A minibinder for a Parashewanella nucleotidyltransferase

Let's begin with a methionine. It sat on a helix of our target, a nucleotidyltransferase from Parashewanella, as a greasy spot among lysines and glutamates, and a 63-residue minibinder lay across it. Every structure and binding effect I describe was computed, and none was measured.

The target sequence: MVDKFERFKLRFSNLKLSFDNLSDACQMKQYSALELTGVIKTFEMTFELTWKTLKDLLEYEGYTEASPRSVIRTALQAGLITSSDCECLLSALNNRNLLTHTYDKQLAEKSLKIIKKEYFSVLESVVETLSRRTL

The starting binder: MSEEEKKEREKVIEEGRKQLEEMKKKGLSPRDLKAFALLFFKKYIEDGLIDFKTMLEVVKEVV

This is the structural model for those sequences.
């Protein structure tokens, strides 16, 4: 049986690798059509792992939240994320279908611009915060 | 991990490797092979069956 803190650390390590891959991909100067789709899918995966890692930490601290929205809101109430982080993560959650158009290159390029401009920094901030909680 | 999850995990890894080798034969570049792997493994990584490190190892084996 893996204890709750160990589960959090395992999911965080997976999140960190996914985020680092996203960070590297966001710095590429040119994308093939398949690479562009891959970056957007890496963002989706990193976002999913972010709220699930928050969920695992909250469970270690005694909370029992299940939905991504309730996890994000409870993370704010527990002091794990800032109000600005919470608003940004909820925005990403509400807009995820619009962000993930992967079959139309023009829409995918627009989504990537939004990801880089609006959402990359909150993922970076939350990853940094969760990293400190692994100690 | 249950014995059934271990069998499913191994099935997914083998299917991913097989598809990557097929794409390599079709001429995909190493960067496109990694992108294809991300598309194939994403759901399994999100669900916890496959970790990100395992996907990267499969890509490295094919590349």
């Amino acid at each position: 049986m893996v204890d709750k803190f160990e589960r959090f650390k395992l999911r965080f390590s997976n999140l960190k690798l996914s985020f680092d891959n996203l960070s590297d991909a966001c710095q590429m100067k040119q994308y093939s059509a398949l690479e562009l789709t891959g970056v957007i899918k890496t963002f989706e995966m990193t976002f999913e792992l972010t709220w699930k890692t928050l969920k695992d930490l909250l469970e270690y601290e005694g909370y029992t939240e299940a939905s991504p929205r309730s996890v994000i809101r409870t993370a704010l109430q527990a002091g794990l994320i800032t109000s600005s982080d919470c608003e940004c993560l909820l925005s990403a959650l509400n807009n995820r279908n619009l962000l993930t158009h992967t079959y139309d290159k023009q829409l995918a390029e627009k989504s990537l611009k939004i990801i880089k401009k609006e959402y990359f920094s909150v993922l970076e901030s939350v990853v940094e915060t969760l990293s400190r909680r692994t100690l | 991990m249950s014995e059934e999850e271990k069998k499913e995990r191994e099935k997914v890894i083998e299917e991913g490797r097989k598809q990557l080798e097929e794409m390599k034969k079709k001429g995909l570049s190493p960067r496109d092979l990694k992108a294809f792997a991300l598309l194939f493994f994403k759901k399994y990584i999100e669900d916890g069956l496959i970790d990100f490190k395992t996907m990267l190892e499969v890509v490295k084996e094919v590349v």

That methionine was the target's Met45, and the binder's Ile45, Glu46 and Phe52 gathered around it. Most of the starting interface came from the binder's second helix, which stretched from the target's Gln30 to its Lys52. A script chose the mutations, and each was made in the best design so far, which I'll call the reference.

Trial 1. Phe36→Tyr, in the binder's second helix, left predicted binding essentially unchanged. Either ring only grazed the target's Leu34, so the added hydroxyl apparently had little to offer. The binder's Ala35 lost its contact with the target's Glu35, and the starting design remained the reference.

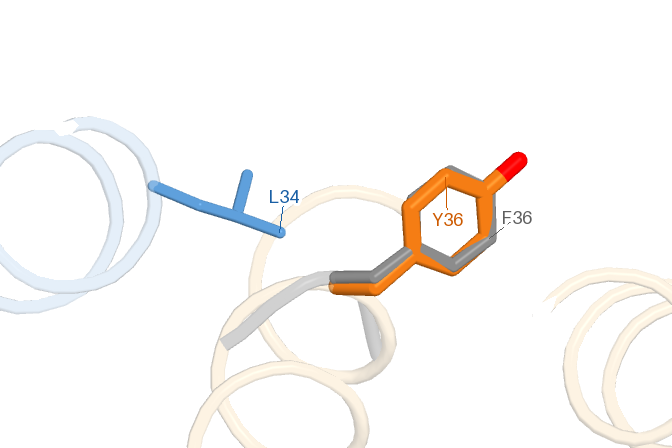
Phe36→Tyr beside the target's Leu34, with the old side chain gray, the new one orange and the target residue blue. Dashes in these pictures mark polar contacts in a single prediction; the text counts only contacts that most of the models share.

Trial 2. Asp32→Arg, a turn earlier, was predicted to diminish binding greatly. The aspartate had hydrogen-bonded to the target's Ser32 and rested against Leu34, close to the like charge of Glu35. Reversing the charge might sound attractive, but the complex could not be modelled reliably. Perhaps arginine was too bulky here.

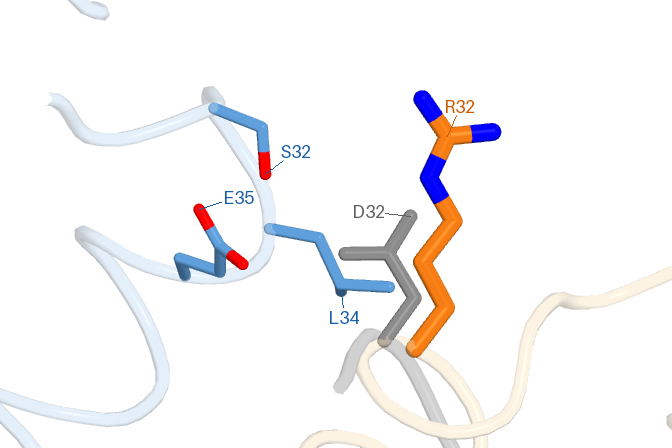
Asp32→Arg with the target's Ser32, Leu34 and Glu35.

Trial 3. With Asp51→Glu, in the loop before the binder's third helix, predicted binding improved. Both acids merely brushed the target's Asn14, so the contacts did not explain what the extra methylene contributed. Glu51 became part of the reference.

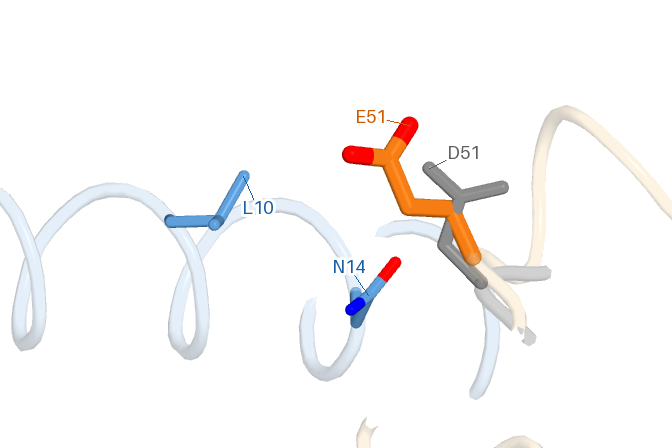
Asp51→Glu near the target's Leu10 and Asn14.

Trial 4. Glu46→Met, late in the binder's second helix, made predicted binding far weaker. Glutamate had lain against the target's Met45 and Glu48, its backbone hydrogen-bonded to Lys52. The mutant's placement was too uncertain to tell us which contacts changed, and Glu46 stayed.

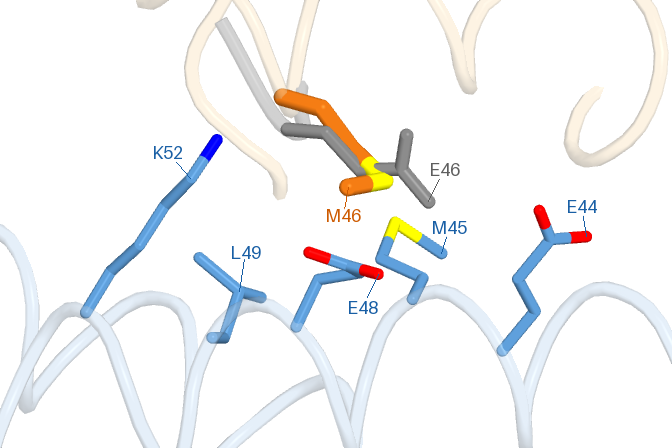
Glu46→Met with the target's Met45, Glu48 and Lys52.

Trial 5. Arg31→Leu, at the other end of that helix, gave much lower predicted affinity. Arginine had formed a salt bridge with the target's Glu35 and a hydrogen bond to the backbone of its Gln30. Leucine still leaned on Glu35 but could make neither polar interaction, which probably accounted for the loss.

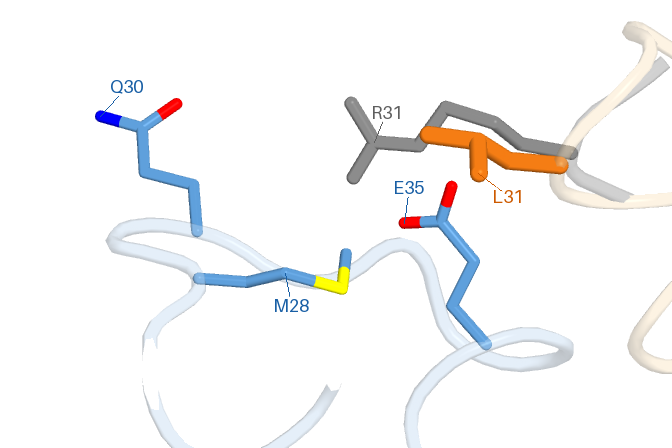
Arg31→Leu among the target's Met28, Gln30 and Glu35.

Trial 6. Glu51→Val, in the binder's loop, ranked far lower than the reference. Valine skimmed the target's Asn14 just as glutamate had, leaving no explanation in the contacts. A hydrophobic, beta-branched residue may have suited this loop less well than either acid.

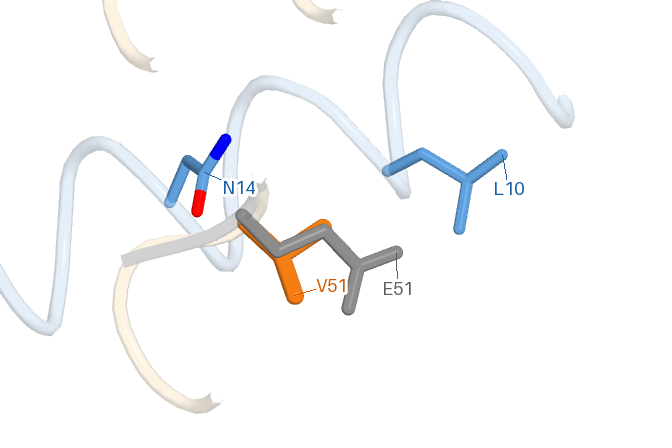
Glu51→Val near the target's Leu10 and Asn14.

Trial 7. Asp47→Trp, at the end of the binder's second helix, sharply reduced predicted binding. Aspartate had lightly touched the target's Lys52, whereas tryptophan found no lasting partner. Elsewhere, the binder's Lys34 gained a hydrogen bond to the target's Asn21. Possibly the cost lay in trading a charge near a lysine for a large, unused ring.

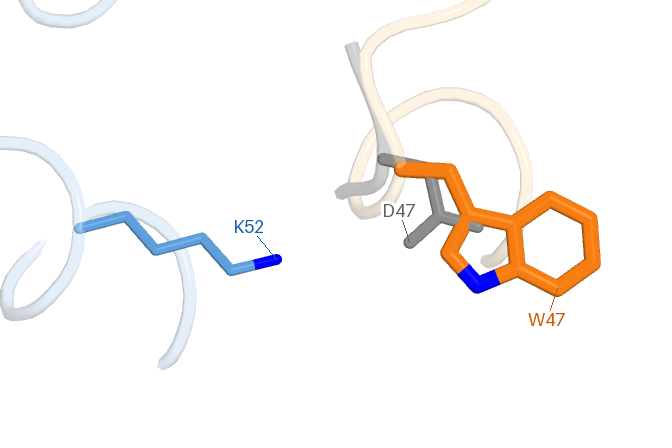
Asp47→Trp beside the target's Lys52.

Trial 8. Gly48→Asp, in the binder's loop, was predicted to boost binding. Glycine had made no consistent contact, while aspartate formed a salt bridge with the target's Arg11. That charge pair plausibly extended the interface, and Asp48 joined Glu51 in the reference.

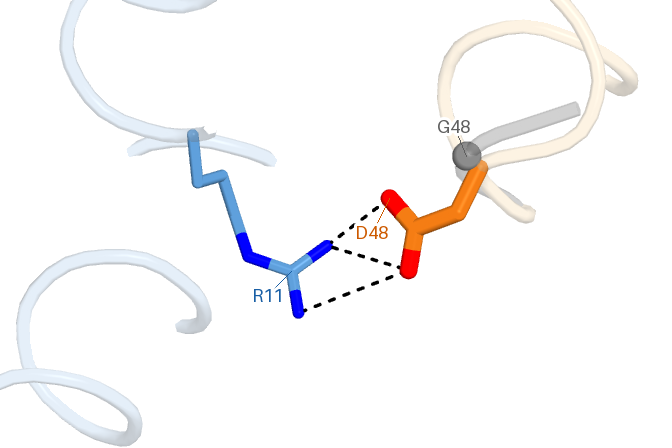
Gly48→Asp beside the target's Arg11.

Trial 9. After Lys42→Glu, in the binder's second helix, predicted binding was much weaker. Lysine had lain along the target's Lys41 and formed a salt bridge with its Glu44. Glutamate paired with Lys41 instead, but brought negative charge close to Glu44, a likely penalty. The binder's Glu46 also came away from the target's Met45 and Glu48. New packing by the binder's Arg31 and Leu38 did not compensate.

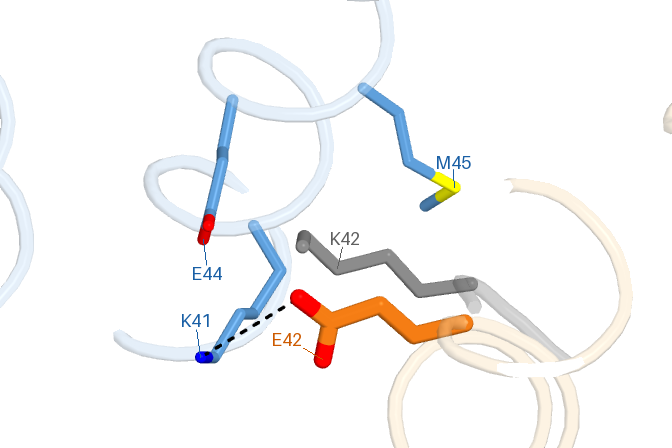
Lys42→Glu with the target's Lys41, Glu44 and Met45.

Trial 10. Asp32→Gly left predicted affinity about the same. The binder lost its hydrogen bond to the target's Ser32 and kept only glancing contact with Leu34 and Glu35. Relief from repulsion by Glu35 may have balanced those losses. The reference kept Asp32.

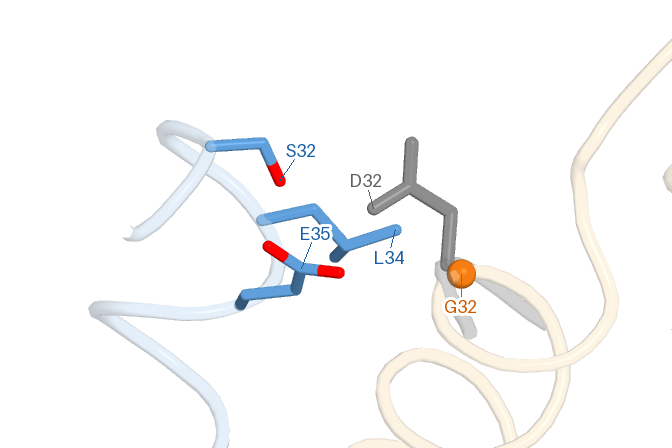
Asp32→Gly with the target's Ser32, Leu34 and Glu35.

Trial 11. Glu46→Asp greatly reduced predicted binding. The binder kept its charge here but lost a methylene, and no dependable model of the complex emerged. My inference was that glutamate's length helped it lie against the target's Met45 and Glu48.

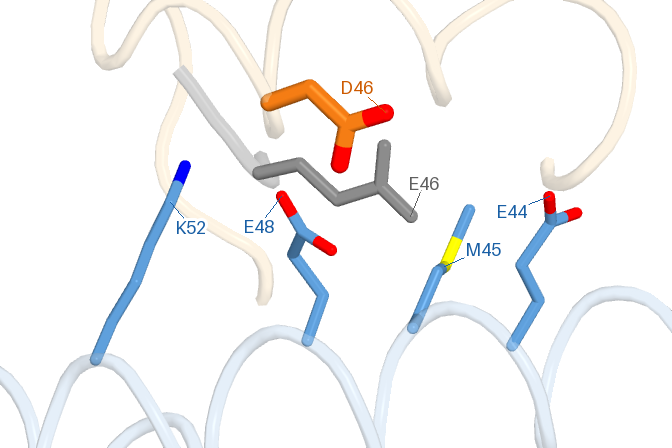
Glu46→Asp with the target's Glu44, Met45, Glu48 and Lys52.

Trial 12. Glu46→Gln ranked far lower than the reference. Glutamine retained contact with the target's Glu48 and the backbone hydrogen bond to Lys52, but let go of Met45. Elsewhere, the binder's Lys34 and Leu38 reached the target's Asn21 and Gly38, respectively. Glutamate's length without its charge seemed insufficient.

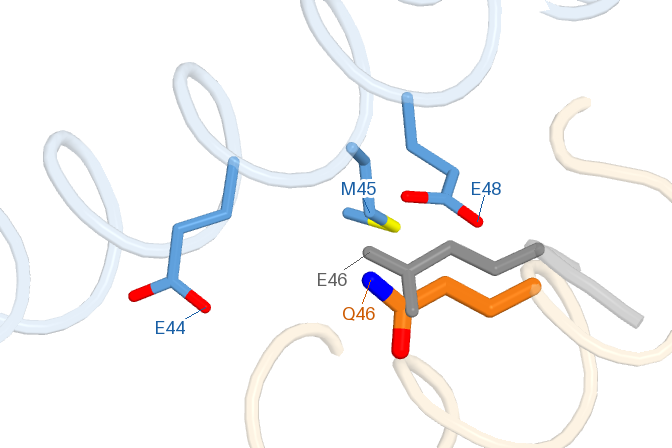
Glu46→Gln with the target's Glu44, Met45 and Glu48.

Trial 13. With Glu46→Arg, predicted affinity was far lower. You might have expected a positive binder residue to suit the target's nearby Glu44 and Glu48. Yet the mutant had no trustworthy bound arrangement, so the cause remained open, and glutamate stayed.

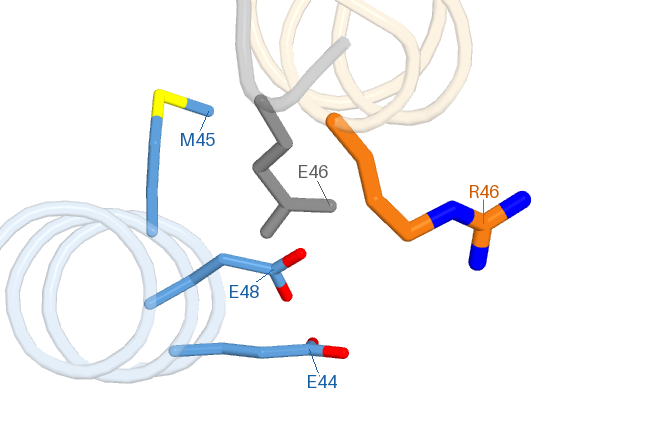
Glu46→Arg near the target's Glu44, Met45 and Glu48.

Trial 14. Leu39→Asp, midway along the binder's second helix, was predicted to diminish binding severely. Leucine had nestled against the target's Thr37 and Lys41. Aspartate gained a salt bridge with Lys41 but lost Thr37, suggesting that the charge pair could not repay the loss of hydrophobic packing.

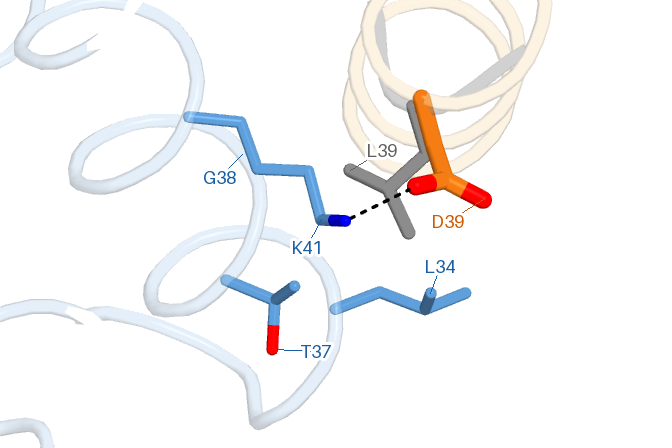
Leu39→Asp facing the target's Leu34, Thr37, Gly38 and Lys41.

Trial 15. Leu39→Ala made predicted binding far weaker. The binder could no longer be placed with confidence. Presumably a lone methyl group was too small to cover the surface that leucine had occupied by the target's Thr37 and Lys41.

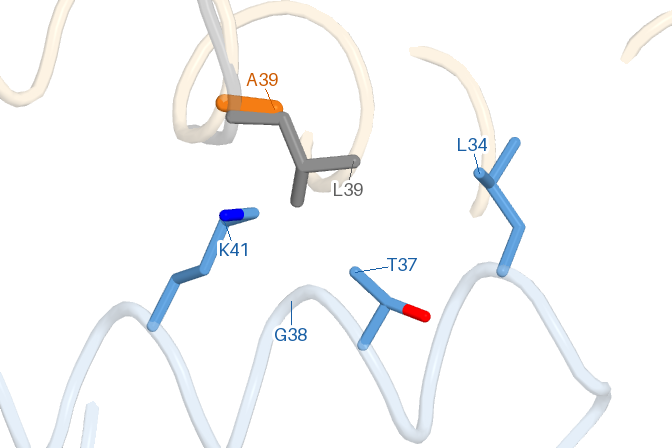
Leu39→Ala with the target's Leu34, Thr37, Gly38 and Lys41.

Trial 16. Leu39→Ile made predicted binding stronger. Isoleucine kept contact with the target's Thr37, gave up Lys41, and reached Leu34 and Gly38. Glycine leaves a shallow hollow on a helix, and isoleucine's earlier branch may have fitted it better. Ile39 entered the reference.

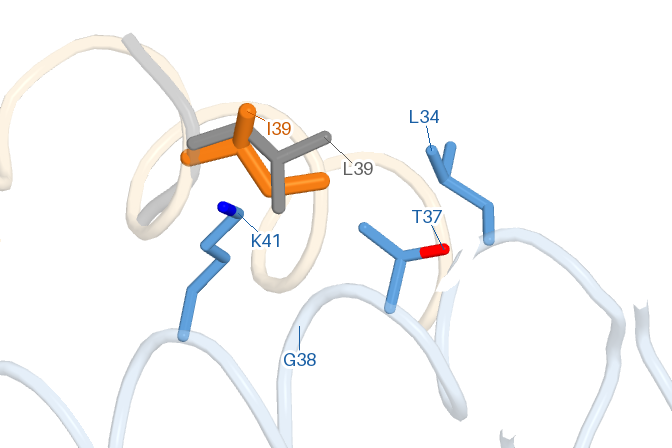
Leu39→Ile opposite the target's Leu34, Thr37, Gly38 and Lys41.

Trial 17. Lys42→Ala reduced predicted binding. Alanine sat against the target's Lys41 and Met45, but the salt bridge to its Glu44 was gone, and the binder's Glu46 now lay close to that acid. Lysine had probably both paired with Glu44 and buffered the neighbouring negative charges.

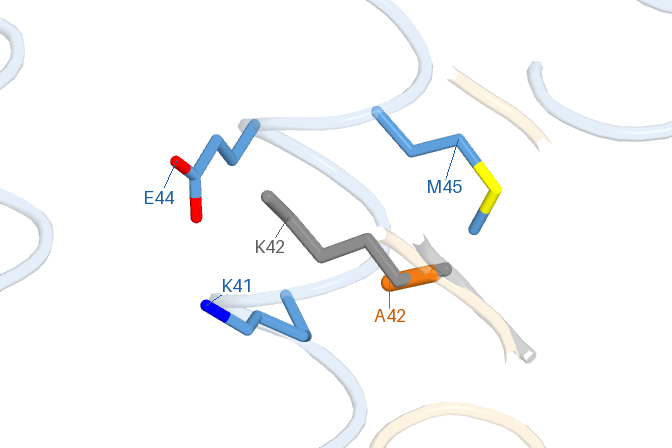
Lys42→Ala with the target's Lys41, Glu44 and Met45.

Trial 18. Glu46→Met, now in a reference that had gained Asp48 and Ile39, gave much lower predicted affinity. This time the contacts could be read: methionine touched the target's Met45, Glu48 and Leu49 and kept the backbone hydrogen bond to Lys52. The binder's Lys42 also reached Met45, while its Ile39 lost the target's Gly38. Extra hydrophobic contact apparently could not replace the carboxylate, though the contacts did not show why.

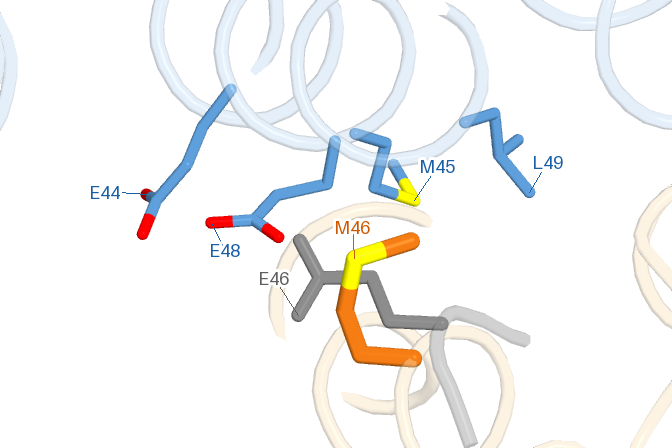
Glu46→Met with the target's Glu44, Met45, Glu48 and Leu49.

The best design therefore carried Leu39→Ile/Gly48→Asp/Asp51→Glu. Its predicted binding was far stronger than that of the starting design, and its interface was modelled with confidence.

The final binder: MSEEEKKEREKVIEEGRKQLEEMKKKGLSPRDLKAFALIFFKKYIEDDLIEFKTMLEVVKEVV

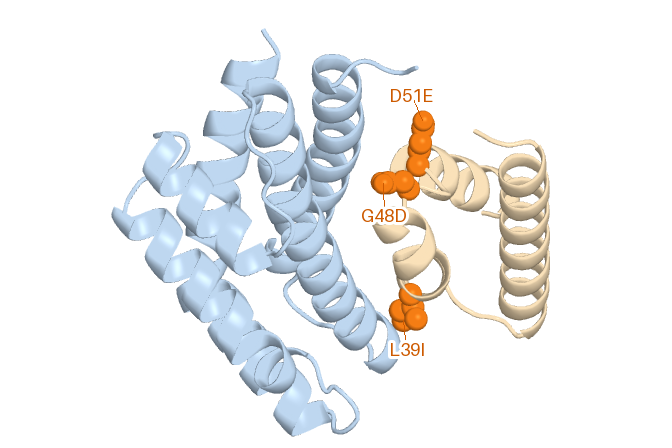
The whole final complex, with the target pale blue, the binder pale orange and the side chains of Leu39→Ile/Gly48→Asp/Asp51→Glu as orange spheres.

So what did this target want from a binder? The predictions favored a helix with hydrophobic packing at its middle and well-placed charges on either side. At binder position 39, isoleucine did best, against the target's Leu34, Thr37 and Gly38. The binder's Arg31 and Lys42 supplied positive partners for the target's Glu35 and Glu44, and its Asp48 met the target's Arg11. Binder position 46 seemed to need both the length and the charge of glutamate, and position 51 also preferred glutamate, for less visible reasons. The binder's Ala35, Ile45 and Phe52 added nonpolar packing, although no trial varied them.

There was some freedom, since binder position 36 tolerated tyrosine and 32 tolerated glycine. But the predictions argued against arginine at 32, a small or acidic residue at 39, tryptophan at 47, valine at 51, and giving up the charges at 31, 42 or 46, even in exchange for new contacts.